# Side-chain swaps in a minibinder against ribosomal protein bS16

The binder covered a surface of small ribosomal subunit protein bS16, from the Microgenomates group, where strands and helices presented aromatic and aliphatic side chains alongside several arginines and lysines. The 78-residue minibinder met this surface with its third and fourth helices and the loop between them.

Target sequence: MVIIRLAREGKKNDPFYRIVAIESKRKREGKALDILGTWFPRRKELEINRKKLETWVGNGAQVSSVVSKLIEK

Starting binder sequence: SLVERLFRQLKRAIRAGDDRRTVRLLKALEREANLEELFHIIVTVSEMPLSEIQMNAFIDFFDALDDQERAEEAANNQ

Predicted complex (target, then binder):
């Protein structure tokens, strides 16, 4: 099953997060199937490709709670 | 509830620029709130203007929650 969740990137003091589609079974170093957007909390910037998101969800992907809350706006 | 009171106090401390109280309240919320409450806190705080110290504390708070969510997912799937 595919889940849409955040993947931490960037530096320790200036992190950012990618919004990714990834296999839900837990692999320590599982590779993302797709990149749907980015979140830069320090810059208060959120980008999400809603077409990709809708496609993945339409194909049965689940959205993590944190991603769901972030994009509700 | 206790979490609702702590969250109100957190928002007040952030607006007042009270960095030490902000750090203390984030740690208390990390202990007291469930995951759904913690995600609500993250979204609200991420939209507020934060000082440098407050932002660093928020990022530590978010990372701790993300680690917890991943650990719970692993335990529930095993």
């Amino acid at each position: 099953m595919v889940i849409i969740r955040l993947a931490r990137e960037g530096k320790k003091n200036d992190p950012f997060y990618r919004i990714v589609a990834i296999e839900s079974k837990r692999k320590r170093e599982g590779k993302a199937l797709d990149i749907l957007g980015t979140w830069f909390p320090r810059r208060k910037e959120l980008e999400i490709n809603r077409k990709k998101l809708e496609t993945w969800v339409g194909n049965g992907a689940q959205v993590s709670s944190v991603v769901s809350k972030l994009i509700e706006k | 509830s206790l979490v609702e009171r702590l969250f109100r106090q957190l928002k007040r401390a952030i607006r007042a620029g009270d960095d030490r109280r902000t750090v203390r309240l984030l740690k208390a919320l990390e202990r007291e709130a469930n995951l759904e409450e913690l995600f609500h806190i993250i979204v609200t705080v991420s939209e507020m203007p934060l000082s440098e110290i407050q932002m660093n504390a928020f990022i530590d708070f978010f990372d701790a929650l993300d680690d917890q969510e991943r650990a719970e997912e692993a335990a529930n799937n095993q």

All structures were computed, and every outcome came from comparing predicted interfaces rather than from measurement. Each design was made from the best design so far and judged against it. Residues belong to the binder unless assigned to the target.

## Design 1: leucine in place of Asp66

Leucine in place of Asp66, in helix 4, was predicted to improve binding. The aspartate had made no steady contact, whereas leucine rested against target Tyr17 and Val66. A nonpolar side chain probably suited this hydrophobic patch better than a carboxylate, which is costly to bury. The swap was kept.

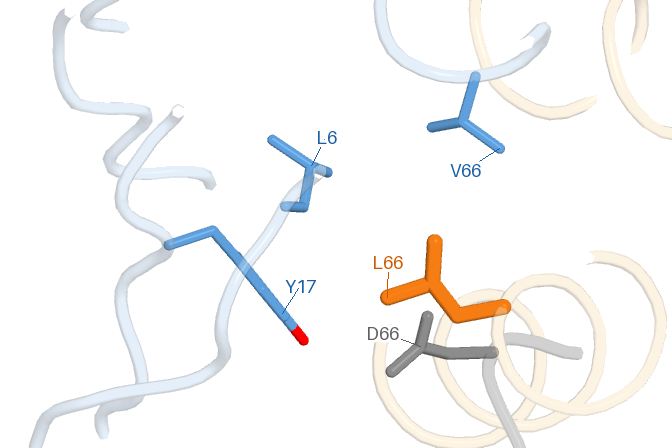
Leucine (orange) in place of Asp66 (gray), with target Leu6, Tyr17 and Val66 (blue). Dashes in these pictures mark polar contacts in a single prediction; the text follows the consensus of the predictions, so the two can differ.

## Design 2: alanine in place of Asp67

Alanine in place of the neighboring Asp67 was predicted to be harmless. Neither side chain engaged the target steadily, and a salt bridge gained between Glu73 and target Arg5 brought no evident advantage. The swap was not kept.

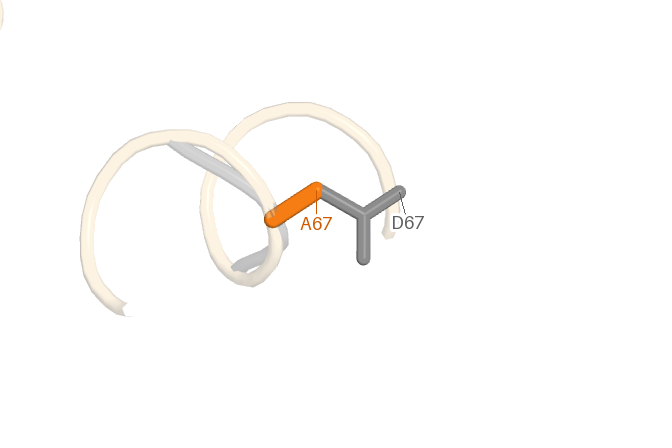
Alanine in place of Asp67, with no target residue near enough to draw.

## Design 3: isoleucine in place of Phe39

In helix 3, isoleucine in place of Phe39 was predicted to boost binding. Both residues lay against target Ser65, Val66 and Lys69. Elsewhere, Leu66 now reached target Leu6, and Glu73 paired with target Arg5. The smaller side chain may have let the binder settle more closely, and it was carried forward.

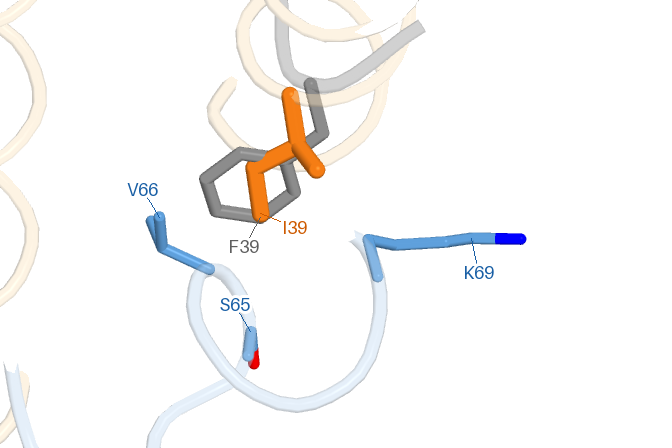
Isoleucine in place of Phe39, with target Ser65, Val66 and Lys69.

## Design 4: methionine in place of Ile42

Methionine in place of Ile42, also in helix 3, was predicted to be helpful. Isoleucine had lacked a steady partner, while methionine reached target Leu70. Its longer, flexible chain probably extended the hydrophobic interface. This became the best design so far.

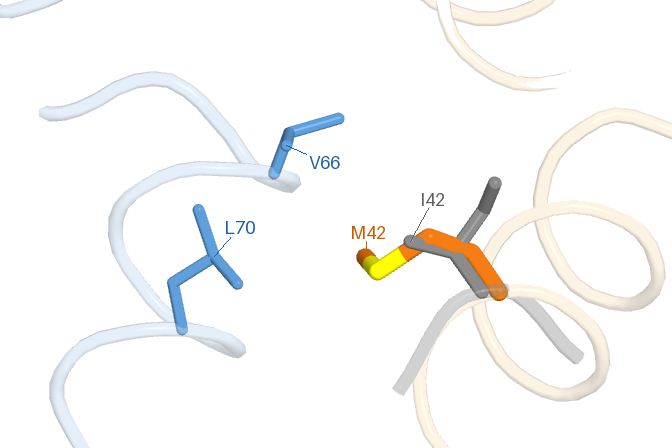
Methionine in place of Ile42, with target Val66 and Leu70.

## Design 5: alanine in place of Leu65

Alanine in place of Leu65, in helix 4, was predicted to impair binding. The position lost its contact with target Val66, although Met42 gained one with that residue. A lone methyl group may have left too little nonpolar bulk here. Leucine stayed.

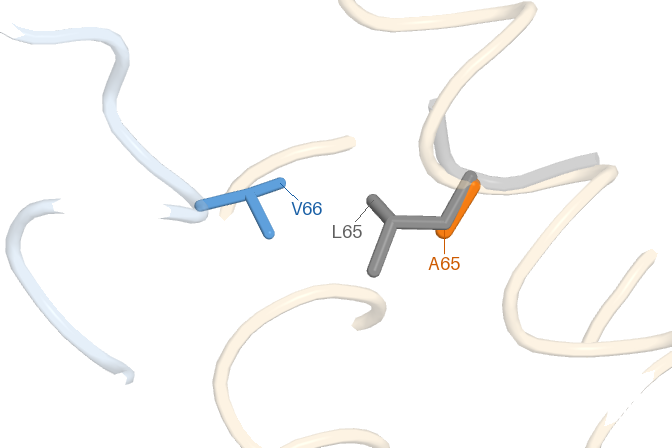
Alanine in place of Leu65, with target Val66.

## Design 6: tryptophan in place of Met55, aspartate in place of Glu69

Together, tryptophan in place of Met55 and aspartate in place of Glu69, both in helix 4, were predicted to diminish binding. Tryptophan retained contact with target Pro41 and Arg42 and added a hydrogen bond to the backbone of target Asn13. Glutamate had bonded to the backbone of target Ser65 and Val66, but the shorter aspartate held only the latter.

Met48 also lost its backbone hydrogen bond to target Lys44, while Asn56 and Ile59 lost contact with target Arg42. The bulky indole may have disturbed this region, although neither swap was tested alone. Both were dropped.

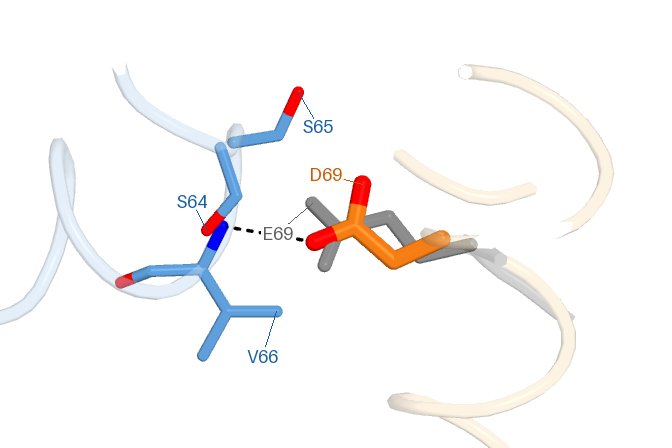
Aspartate in place of Glu69, with target Ser64, Ser65 and Val66.

## Design 7: arginine in place of Glu69

Arginine in place of Glu69 was predicted to be very harmful. The binder could not be placed with confidence, so its new contacts were unknown. Glutamate had probably accepted hydrogen bonds from the backbone amides of target Ser65 and Val66, a role that the positively charged arginine side chain cannot fill. Glutamate was retained.

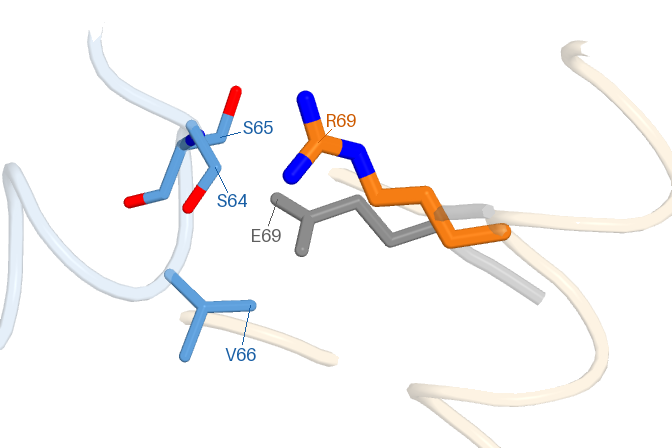
Arginine in place of Glu69, with target Ser64, Ser65 and Val66.

## Design 8: isoleucine in place of Phe62, leucine in place of Asp67

Combining isoleucine in place of Phe62 with leucine in place of Asp67 was predicted to improve binding. From the middle of helix 4, phenylalanine had touched target Leu6, Tyr17, Trp39 and Val66. Isoleucine kept only the two aromatic partners and added target Pro41. Position 67 still had no steady contact.

Met42 gained target Trp39 and Val66, Ile59 shifted from target Arg42 to Pro41, and Asp63 lost its packing against target Arg8 but kept their salt bridge. The hydrophobic center apparently repacked, though the gain could not be assigned to either swap. Both were carried forward.

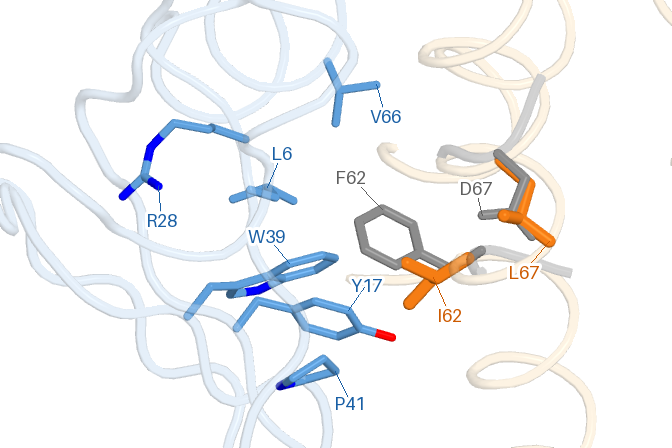
Isoleucine in place of Phe62 and leucine in place of Asp67, with target Leu6, Tyr17, Arg28, Trp39, Pro41 and Val66.

## Design 9: alanine in place of Leu66 and Arg70

Alanine in place of both Leu66 and Arg70 was predicted to impair binding severely. Leu66 had covered target Leu6, Tyr17 and Val66. Arg70, one helical turn away, had formed a salt bridge with target Glu29 and lain against target Arg5 despite their like charges. Neither alanine kept a steady contact, so either loss could have mattered. The pair was discarded.

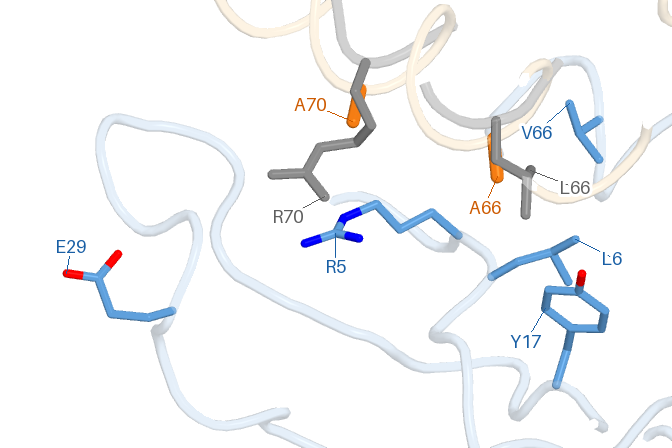
Alanine in place of Leu66 and Arg70, with target Arg5, Leu6, Tyr17, Glu29 and Val66.

## Design 10: leucine in place of Asp63, alanine in place of Arg70

Leucine in place of Asp63, with alanine in place of Arg70, was predicted to diminish binding greatly. Asp63, in helix 4, had formed a salt bridge with target Arg8 and a hydrogen bond with target Tyr17. Leucine merely leaned on that arginine, and Ala70 had no steady partner. Met42 also parted from target Val66, and Met55 from target Pro41. Neither swap was kept.

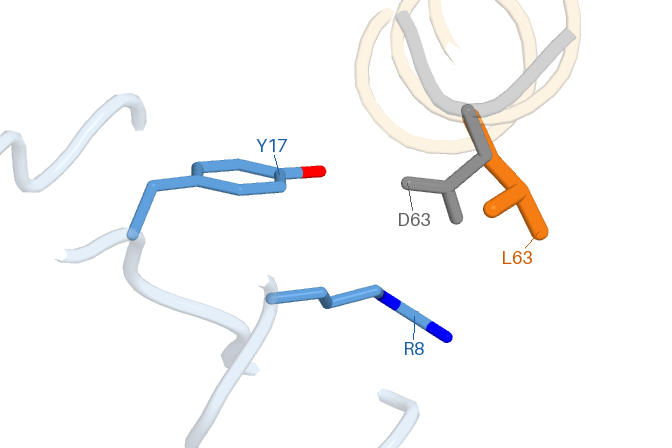
Leucine in place of Asp63, with target Arg8 and Tyr17.

## Design 11: leucine in place of Asp63

On its own, leucine in place of Asp63 was predicted to be very harmful. It only grazed target Arg8 and made neither polar interaction. The same Met42 and Met55 contacts disappeared, as did the backbone hydrogen bond from Ser46 to target Lys44. This swap alone thus sufficed for a large loss, probably because target Arg8 and Tyr17 favored a charged hydrogen-bond acceptor. Aspartate stayed.

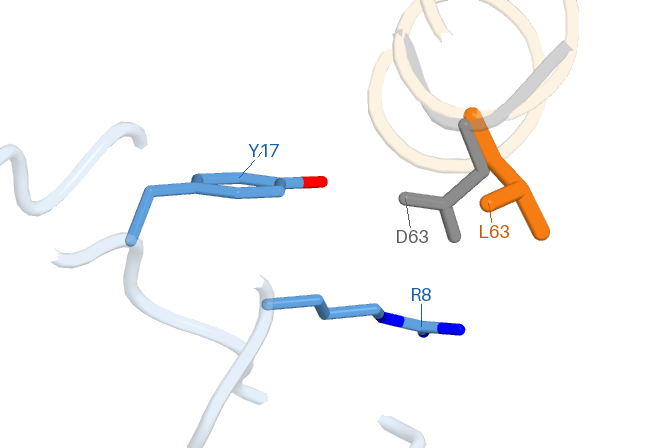
Leucine in place of Asp63, shown beside target Arg8 and Tyr17.

## Design 12: lysine in place of Glu47, valine in place of Leu65

Lysine in place of Glu47 and valine in place of Leu65 were jointly predicted to boost binding. At the end of helix 3, lysine only brushed target Lys44, as glutamate had. Valine touched target Val66 more lightly than leucine, while Asp63 regained its packing against target Arg8. These contacts did not clearly explain the gain. Both swaps entered the best design so far.

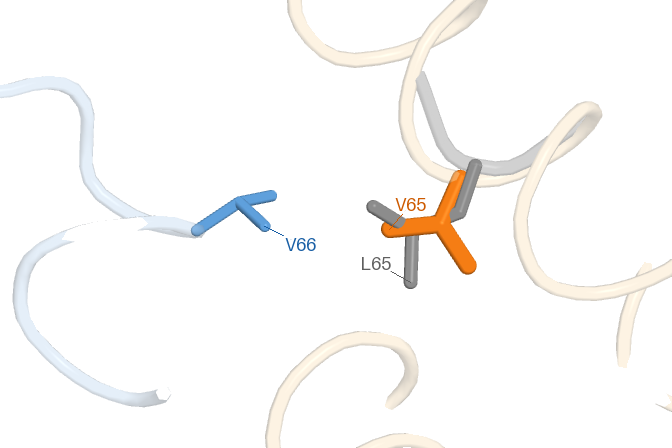
Valine in place of Leu65, with target Val66.

## Design 13: arginine in place of Pro49, histidine in place of Gln68

Arginine in place of Pro49, with histidine in place of Gln68, was predicted to leave binding about the same. Either residue at loop position 49 only skimmed target Lys44, and position 68 in helix 4 had no steady contact before or after. Neither swap was adopted.

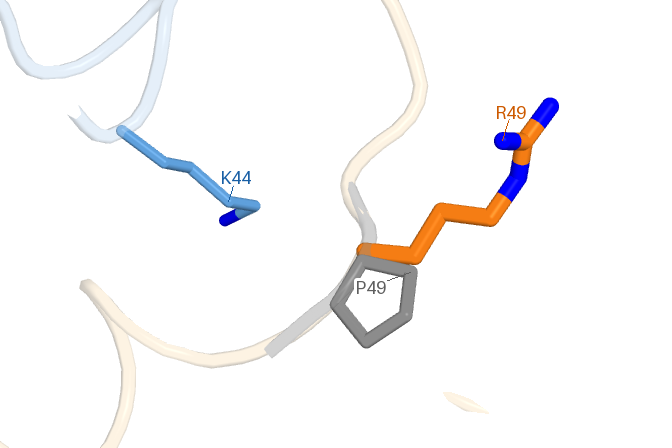
Arginine in place of Pro49, with target Lys44.

## Design 14: alanine in place of Arg70

By itself, alanine in place of Arg70 was predicted to be harmless. The salt bridge to target Glu29 vanished, as did that between Glu73 and target Arg5, but relief of the repulsion between Arg70 and target Arg5 may have compensated. Although the background had changed, this suggested that losing Leu66 drove the decline in design 9. Arginine was retained.

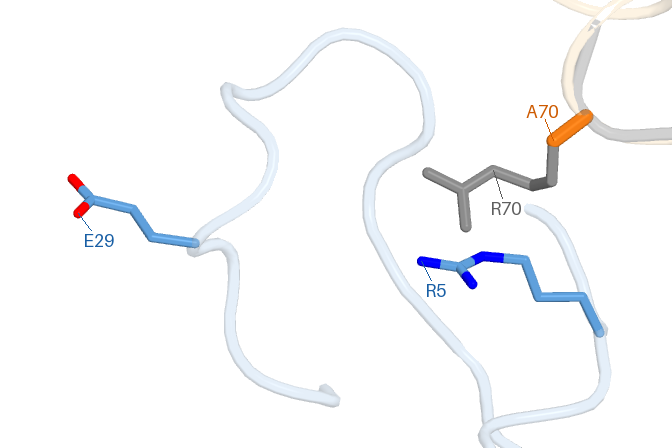
Alanine in place of Arg70, with target Arg5 and Glu29.

## Design 15: tryptophan in place of Glu52, lysine in place of Arg70

Pairing tryptophan in place of Glu52 with lysine in place of Arg70 was predicted to be neutral. Early in helix 4, tryptophan exchanged a salt bridge with target Arg42 for packing against it, perhaps an even trade. Lysine remained near the like-charged target Arg5 and lost the bridge to target Glu29. The pair was not kept.

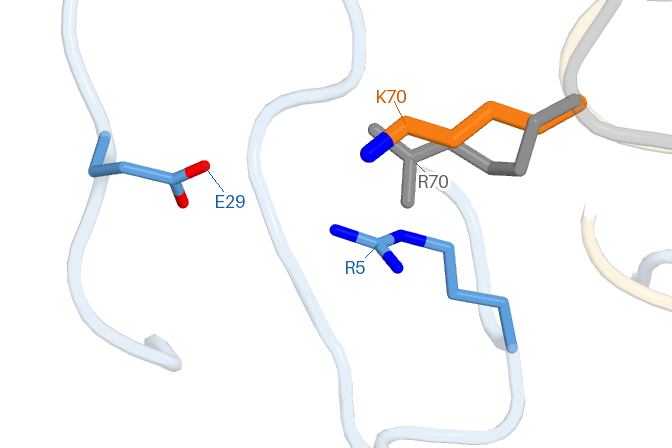
Lysine in place of Arg70, with target Arg5 and Glu29.

## Design 16: aspartate in place of Glu69, glutamate in place of Arg70

With aspartate in place of Glu69 and glutamate in place of Arg70, binding was predicted to change little. Aspartate kept the packing and backbone hydrogen bond with target Val66 but lost target Ser65. Glu70 lacked the bridge to target Glu29 and only grazed target Arg5 and Leu6, while Glu73 gained contact with target Ile3. The shorter acid therefore seemed tolerable at position 69, at least in this pairing. Neither swap was retained.

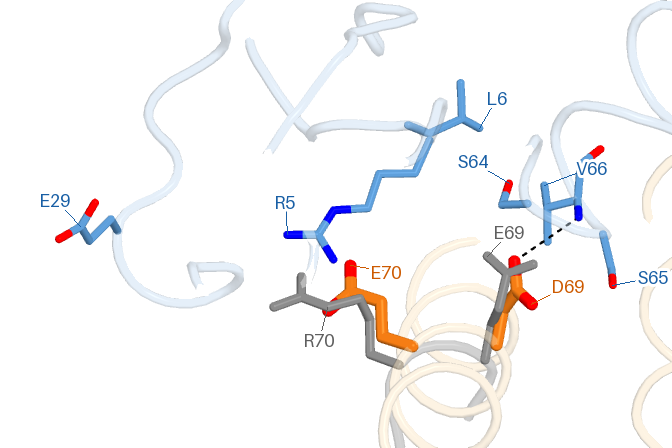
Aspartate in place of Glu69 and glutamate in place of Arg70, with target Arg5, Leu6, Glu29, Ser64, Ser65 and Val66.

## Design 17: glutamine in place of Glu52, tyrosine in place of Leu66

Glutamine in place of Glu52 and tyrosine in place of Leu66 were together predicted to be harmless. Glutamine gave up the bridge to target Arg42. Tyrosine kept target Leu6 and Tyr17 and traded target Val66 for Arg8, hydrogen-bonding to its backbone. Met42, Met55 and Asp63 lost their respective contacts with target Val66, Pro41 and Tyr17. Gains and losses may have balanced, and the best design so far stood.

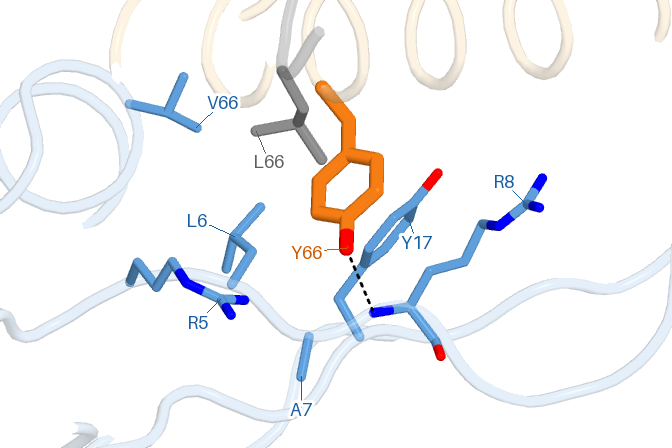
Tyrosine in place of Leu66, with target residues including Leu6, Arg8, Tyr17 and Val66.

## Design 18: aspartate in place of Glu52, valine in place of Ile62

Aspartate in place of Glu52, with valine in place of Ile62, was predicted to have little effect on binding. Aspartate preserved the bridge to target Arg42, and valine held target Tyr17 and Trp39 but not Pro41. Phe58 replaced Met42 against target Trp39, and Asp63 lost its packing on target Arg8. Both swaps conserved side-chain chemistry, which probably explained the tolerance. Neither was kept.

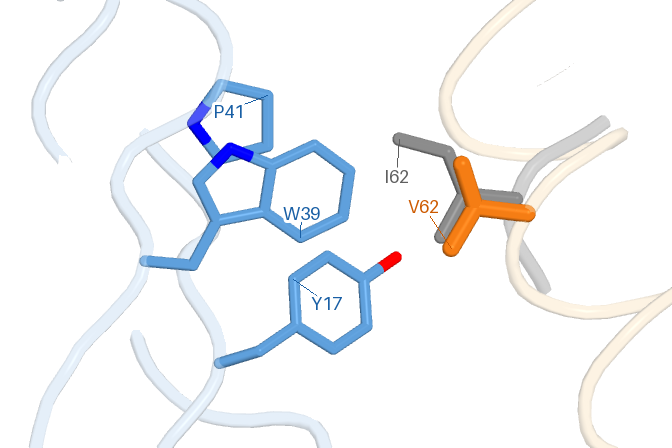
Valine in place of Ile62, with target Tyr17, Trp39 and Pro41.

## The final design and what the target favored

Design 12 was the best overall. It carried Ile39, Met42, Lys47, Ile62, Val65, Leu66 and Leu67, which together were predicted to improve binding greatly over the start, and its interface was modelled with confidence.

Final binder sequence: SLVERLFRQLKRAIRAGDDRRTVRLLKALEREANLEELIHIMVTVSKMPLSEIQMNAFIDFIDAVLLQERAEEAANNQ

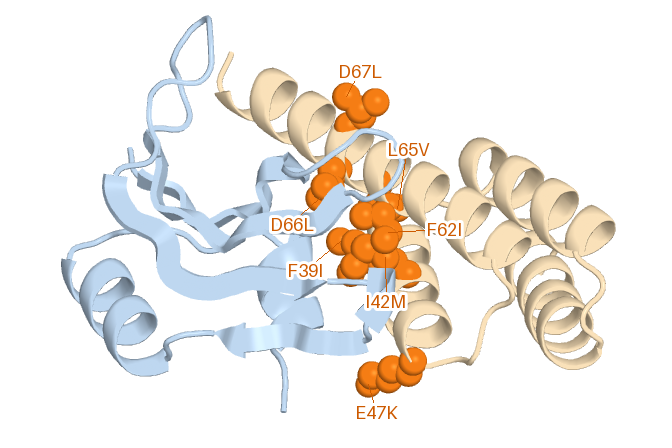
The final complex, with the target pale blue, the binder pale orange and the side chains that differ from the start as orange spheres.

The predictions favored a hydrophobic center of mostly aliphatic side chains: Ile39 against target Ser65, Val66 and Lys69, Met42 reaching target Trp39 and Val66, Ile62 on target Tyr17, Trp39 and Pro41, and Leu66 over target Leu6, Tyr17 and Val66. Valine at 62 and tyrosine at 66 were tolerated within paired swaps.

Around that center, they favored aspartate at 63 for target Arg8 and Tyr17, and an acid at 69 for the backbone near target Val66. Backbone hydrogen bonds from Ser46 and Met48 to target Lys44, and contacts from Met55 and Asn56 to target Arg42, held one edge, whereas positions 49, 52, 67, 68 and 70 accepted varied side chains. The predictions argued against leucine at 63, arginine at 69 and alanine at 65 and, less directly, against alanine at 66 and tryptophan at 55.